The starting design is a helical minibinder of 73 residues that rests its first two helices against the target, large ribosomal subunit protein uL24.

Target sequence: MARTKVHVRKGDTVLVITGKNAGKKGKVISVIPAKSRVVVEGVNVVKRHTKPTRKMPQGGIVEKEAPIHSSNVMLFCGKCNSPTRVGKKFLEDGEKVRVCKRCGETI

Starting design: SLMQLFKDFLAYMKEVLRDVRAGRFDLDDVRLDLEIGRTFVESRKHVKDPEKRRLRRMIIEEMRMIEEALASQ

Modelled complex:
Amino acid sequence: MARTKVHVRKGDTVLVITGKNAGKKGKVISVIPAKSRVVVEGVNVVKRHTKPTRKMPQGGIVEKEAPIHSSNVMLFCGKCNSPTRVGKKFLEDGEKVRVCKRCGETI
Amino acid sequence: SLMQLFKDFLAYMKEVLRDVRAGRFDLDDVRLDLEIGRTFVESRKHVKDPEKRRLRRMIIEEMRMIEEALASQ
Repeated sequence: MARTKVHVRKGDTVLVITGKNAGKKGKVISVIPAKSRVVVEGVNVVKRHTKPTRKMPQGGIVEKEAPIHSSNVMLFCGKCNSPTRVGKKFLEDGEKVRVCKRCGETI
Repeated sequence: SLMQLFKDFLAYMKEVLRDVRAGRFDLDDVRLDLEIGRTFVESRKHVKDPEKRRLRRMIIEEMRMIEEALASQ
């Protein structure tokens, strides 16, 4: 049952398909494969109280994306305007690239 | 729309089953596909719309068939 593979990478645009953030789109900021989690821009934003610092002597409240489980997201293909599966394709030079399984476009 | 997402998920699971039955699959990829599907159906277990409930049941059945096809490999 332990799994470290995640179907999306930093920089991918994803759609959140389930949970309280369902319907939100965003770019993957980071991936935490050991916990099967991803951090997505604008998704699962939480508030933290910060301590005073030299740059912000009064402190404040900052907003930060918290990780969500990778099973909550799917790759989003802008050409198809839909969530999609990640496929694989070999270029003429032998390089393997990721493609949208729906339309075949490189991701 | 949520209705279209249900239809897309059913099609998605049918494609996975087809790949598994054809022997053209990566086991880790299929396990991820099943986890994504499982997360989707669990989060929608309280949906009221009859058509969405029907599609949800069909998605669950496809996932069961995928697991059977994997076990028969």

Every structure here is computed, and every verdict on binding comes from a prediction about the interface, not from a measurement.

On the binder's first helix, Phe9 and Tyr12 cover a patch formed by the target's Ile17, Met74 and Arg85. Acidic binder residues pair with the target's positive charges: Glu15, Asp19 and Asp33 surround Arg85, while Asp8 reaches Arg102. The second helix lays Leu32 and Ile36 against target His7, and its Thr39, Ser43 and Arg44 form hydrogen bonds to target Ser71, Thr18 and the Ile17 backbone, respectively.

## Positions 39 and 43

Problem: Is predicted binding enhanced by changing threonine 39 to serine and serine 43 to asparagine?

Solution: No, it is diminished. In the starting design, binder Thr39 sits against target Thr18 and Ser71, and binder Ser43 hydrogen-bonds to Thr18. Serine lacks threonine's methyl group, and asparagine replaces a hydroxyl with a longer amide. Either could disturb the fit, but the variant cannot be placed reliably on the target.

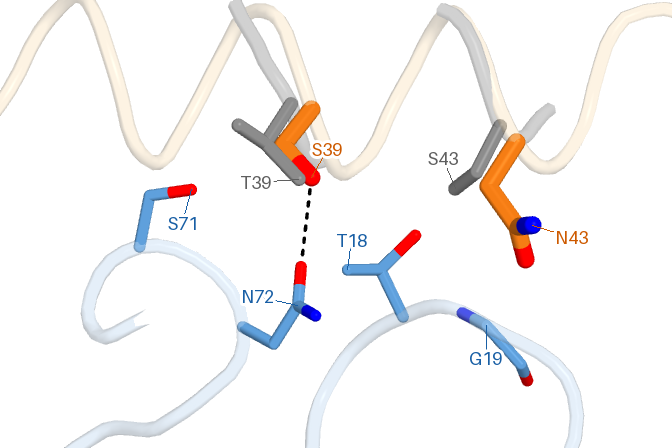
Threonine 39 to serine and serine 43 to asparagine near target Thr18, Gly19, Ser71 and Asn72, with old side chains gray, new ones orange and target residues blue. Each close-up shows one of several predicted models, with close polar atoms joined by dashes; the text follows the consensus of the predictions, so the two can differ.

## Position 19

Problem: Is aspartate 19 to tyrosine predicted to be affinity-enhancing, affinity-reducing or neutral?

Solution: Affinity-reducing, by prediction. Asp19, on the binder's first helix, forms salt bridges with target Arg85 and Lys101. The variant's placement is uncertain, but losing that negative charge is a likely cause.

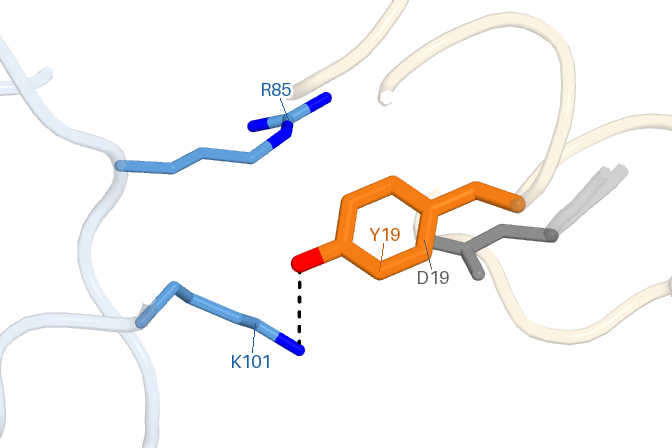
Aspartate 19 to tyrosine, beside target Arg85 and Lys101.

## Positions 15 and 36

Problem: After changing glutamate 15 to aspartate and isoleucine 36 to serine, how well is this binder expected to bind?

Solution: Probably about as well as before. The shorter Asp15 only grazes target Arg85, losing the salt bridge. Ser36 gives up isoleucine's packing against target His7 and Ser71, merely brushing Ile17 and Ser71. These thinner contacts do not explain the tie, and neither substitution is kept.

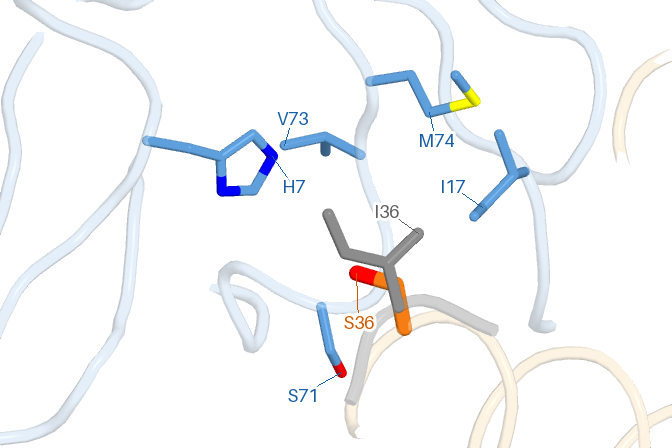
Isoleucine 36 to serine, among target His7, Ile17, Ser71 and Met74.

## Positions 8 and 39

Problem: Does changing aspartate 8 to glutamate and threonine 39 to leucine enhance predicted binding?

Solution: No, it diminishes it, and no dependable bound structure emerges. Glutamate preserves the charge that pairs with target Arg102 but lengthens the side chain. Leucine adds bulk and cannot make threonine's hydrogen bond to target Ser71. Either substitution could be responsible.

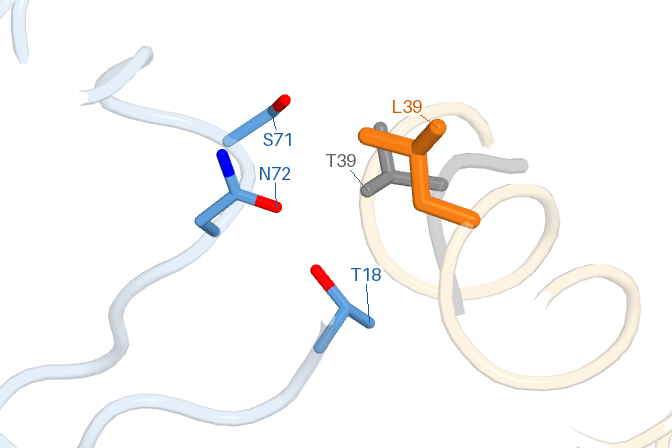
Threonine 39 to leucine, near target Thr18, Ser71 and Asn72.

## Positions 26 and 43

Problem: Taken together, are aspartate 26 to asparagine and serine 43 to threonine affinity-enhancing, affinity-reducing or neutral in the model?

Solution: They are modelled as affinity-reducing. Asp26, in a binder loop, makes only glancing contact with target Lys5, and asparagine removes its charge. Threonine keeps a hydroxyl, but its extra methyl might crowd target Thr18. The effects cannot be separated, and the new contacts are uncertain.

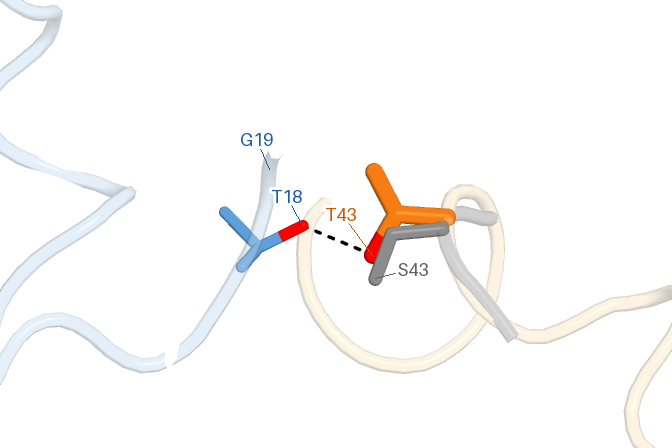
Serine 43 to threonine, beside target Thr18 and Gly19.

## Position 19 again

Problem: After aspartate 19 to tryptophan, how well is the binder predicted to bind?

Solution: Probably less well than before, with no clear docking position. Like tyrosine, tryptophan puts a large neutral ring where a small acid meets target Arg85 and Lys101. Both results suggest that an aromatic ring cannot replace this charge pairing.

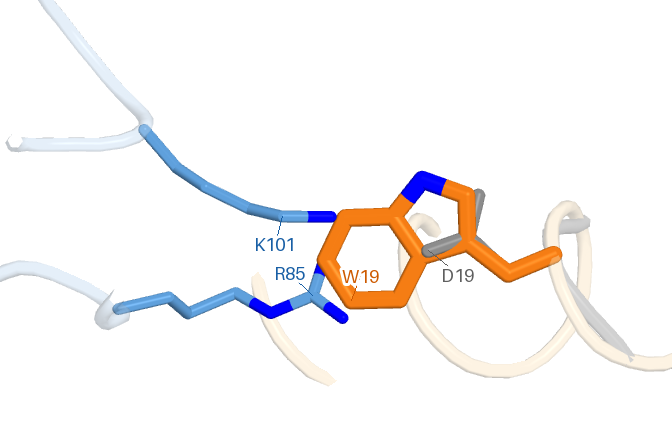
Aspartate 19 to tryptophan, overlaid on the earlier design's pose beside target Arg85 and Lys101.

## Position 29

Problem: Is computed binding enhanced by aspartate 29 to glutamine?

Solution: No, it is diminished. Asp29, early in the binder's second helix, forms salt bridges with target Lys5 and Lys88, which neutral glutamine cannot do. The variant has no trustworthy placement, so the starting design may depend on that attraction.

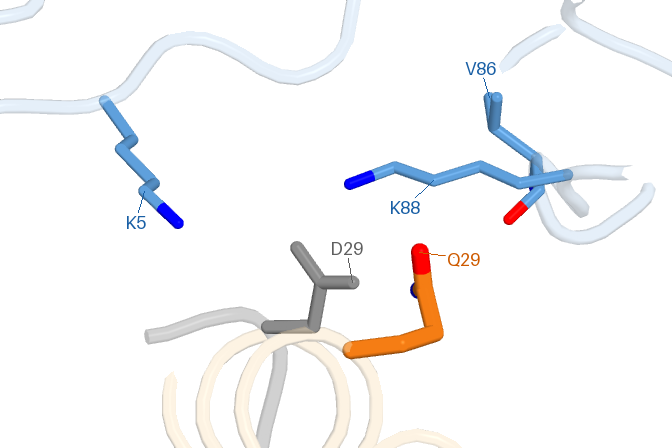
Aspartate 29 to glutamine, near target Lys5, Val86 and Lys88.

## Position 41

Problem: Does valine 41 to threonine raise predicted affinity, reduce it or prove neutral?

Solution: It is neutral in the prediction. These similarly shaped side chains on the second helix make no lasting contact with the target. Elsewhere, the salt bridge from binder Asp8 to target Arg102 disappears, suggesting it is dispensable. The substitution is not kept.

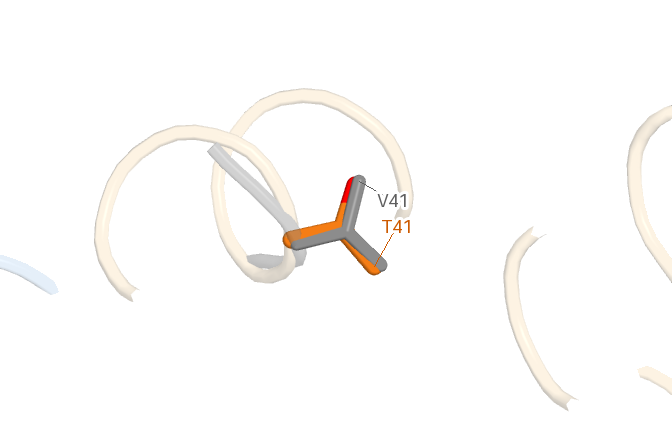
Valine 41 to threonine, with no target residue close enough to draw.

## Position 15

Problem: After glutamate 15 to lysine, how well is the binder expected to bind?

Solution: Probably less well than before. Lysine puts a positive charge where glutamate pairs with target Arg85, and the complex becomes uncertain. Since aspartate is tolerated here in an earlier paired variant, repulsion is a likelier cause than the missing salt bridge alone.

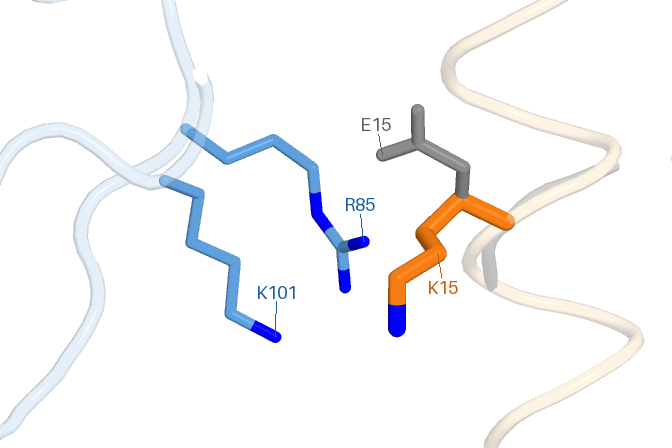
Glutamate 15 to lysine, overlaid on the earlier design's pose beside target Arg85 and Lys101.

## Position 28

Problem: Is predicted binding enhanced by aspartate 28 to glutamate?

Solution: No, it is essentially unaltered. Asp28, on the binder's second helix, skims target Lys5. The longer glutamate also reaches target Arg3, but these contacts seem too faint to matter. The starting design remains the current lead.

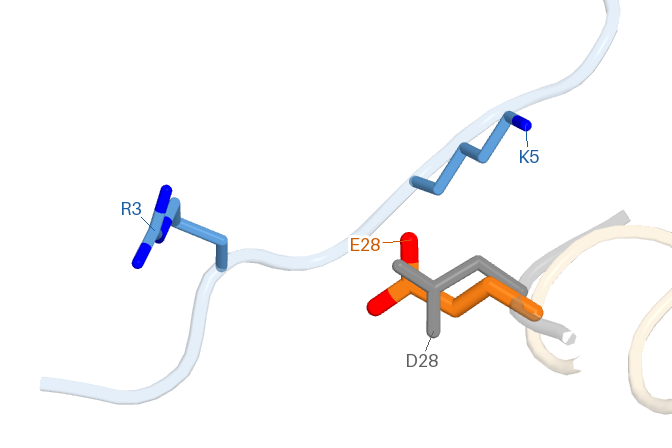
Aspartate 28 to glutamate, near target Arg3 and Lys5.

## Positions 12 and 43

Problem: Is the combination of tyrosine 12 to methionine and serine 43 to aspartate predicted to be affinity-enhancing, affinity-reducing or neutral?

Solution: Affinity-enhancing, by prediction. The flexible Met12 lies against target Met74 and Arg85, as tyrosine does. Asp43 rests on target Thr18 and trades serine's hydrogen bond to that residue for one to the Gly19 backbone, whose NH is a natural partner for a carboxylate. Binder Ile36 also gains packing against target Met74, while binder Thr39 loses its packing against target Ser71. Neither substitution can take the credit alone, and both carry forward into the current lead.

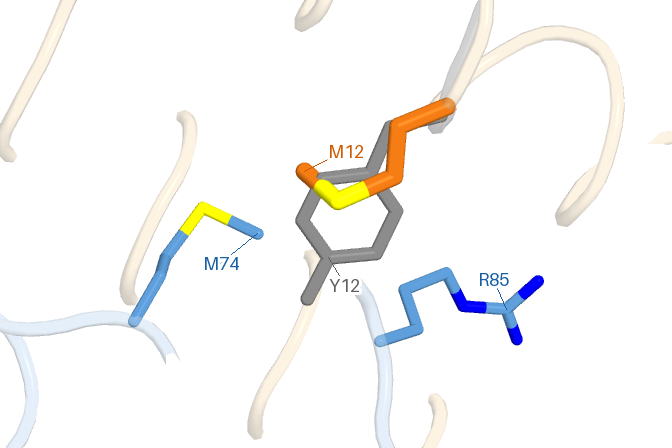
Tyrosine 12 to methionine, beside target Met74 and Arg85.

## Position 32

Problem: After leucine 32 to threonine, how well is the binder predicted to bind?

Solution: Probably better than before. Both side chains sit against target His7, so the contacts do not explain the gain. A smaller, more polar residue may simply suit the histidine's surroundings. Thr32 joins the current lead.

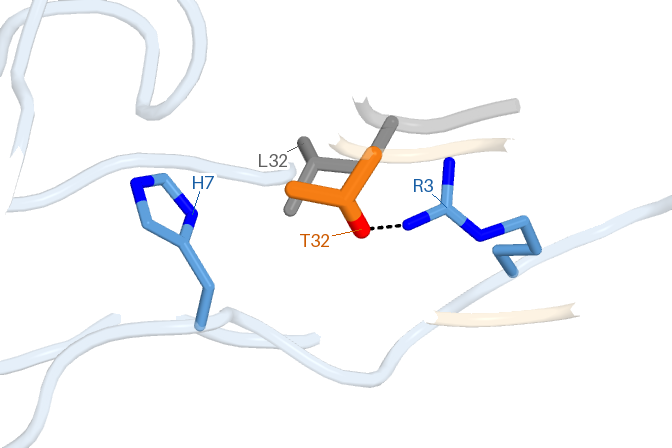
Leucine 32 to threonine, near target Arg3 and His7.

## Position 35

Problem: Does glutamate 35 to asparagine enhance modelled binding?

Solution: No, it leaves it essentially unaltered. Glu35, on the binder's second helix, leans on target Ser71, which the shorter asparagine hardly reaches. That contact appears to contribute little, and the current lead keeps glutamate.

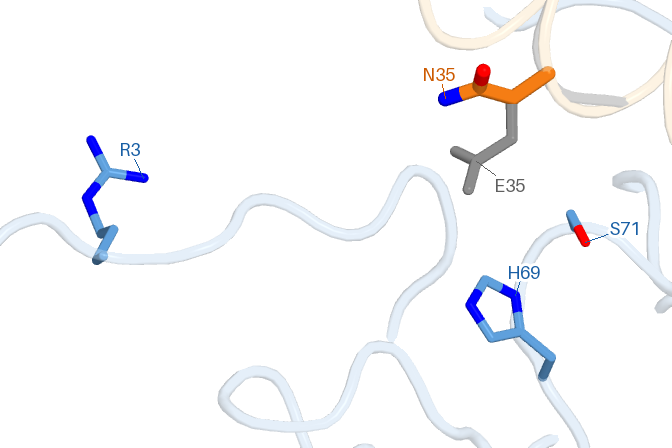
Glutamate 35 to asparagine, near target Arg3, His69 and Ser71.

## Position 9

Problem: Is phenylalanine 9 to methionine computed to be affinity-enhancing, affinity-reducing or neutral?

Solution: Affinity-enhancing, by a large predicted margin. Phenylalanine presses against target Ile17 and Met74, whereas methionine touches them only lightly. Binder Ile36 loses its packing against Met74, and binder Asp29 regains a salt bridge to target Lys5 that the preceding lead lacks. A flexible chain in place of a rigid ring may let the helices settle better, though the contacts do not account for so large a gain. Met9 carries forward.

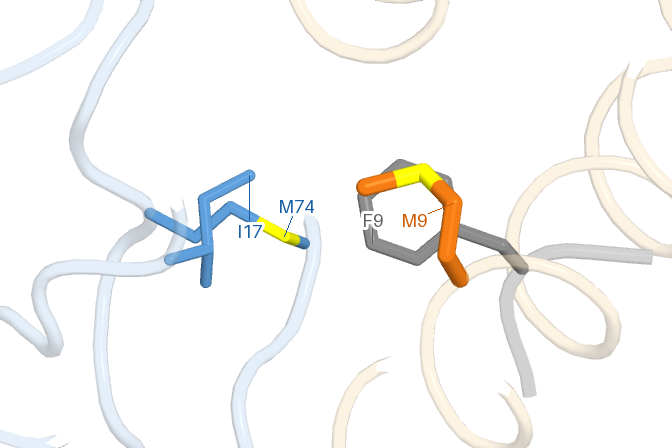
Phenylalanine 9 to methionine, beside target Ile17 and Met74.

## Position 69

Problem: After alanine 69 to valine, how well is the binder expected to bind?

Solution: Probably about as well as before. This position is on the binder's third helix, where neither side chain makes persistent contact with the target. Alanine stays.

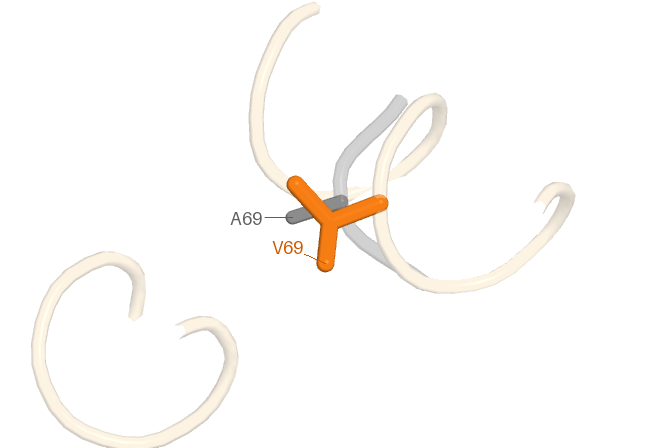
Alanine 69 to valine, with no target residue close enough to draw.

## Position 29 again

Problem: Is predicted binding enhanced by aspartate 29 to glycine?

Solution: No, it is essentially unaltered. Glycine gives up the salt bridge to target Lys5, while binder Arg44 gains a hydrogen bond to target Thr18. The contrast with glutamine in the starting design may mean that this bond compensates, or that the current lead relies less on the charge. Aspartate stays.

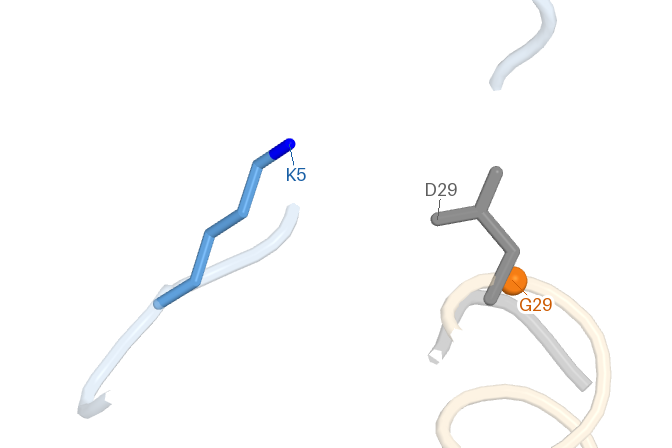
Aspartate 29 to glycine, near target Lys5.

## What the predictions favor

The best design combines phenylalanine 9 to methionine, tyrosine 12 to methionine, leucine 32 to threonine and serine 43 to aspartate. It is predicted to bind far better than the start, with a confidently modelled interface.

Final design: SLMQLFKDMLAMMKEVLRDVRAGRFDLDDVRTDLEIGRTFVEDRKHVKDPEKRRLRRMIIEEMRMIEEALASQ

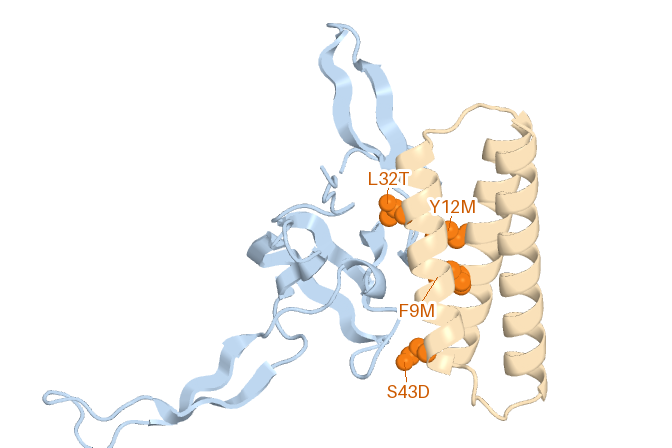
The final complex, with the target pale blue, the binder pale orange and side chains that differ from the start as orange spheres.

The predictions favor acidic binder residues at positions 15, 19 and 33 around target Arg85, with Asp19 also reaching target Lys101. Beside target Ile17 and Met74, they favor flexible, nonpolar methionine at binder position 9. Against target His7, they prefer threonine to leucine at position 32. Binder Met12 and Asp43 are supported as a pair, the first covering target Met74 and Arg85 and the second bonding to the target's Gly19 backbone. Binder Thr39 and Arg44 keep their hydrogen bonds, while Leu5 and Phe40 supply nonpolar contact with target Ile17.

The predictions argue against aromatic rings at binder position 19 and a positive charge at 15. Serine or leucine at 39 and asparagine or threonine at 43 also deserve caution, although each appears only alongside another substitution. Aspartate is the safer choice at 29, where the cost of losing it seems to depend on the replacement and on the rest of the design.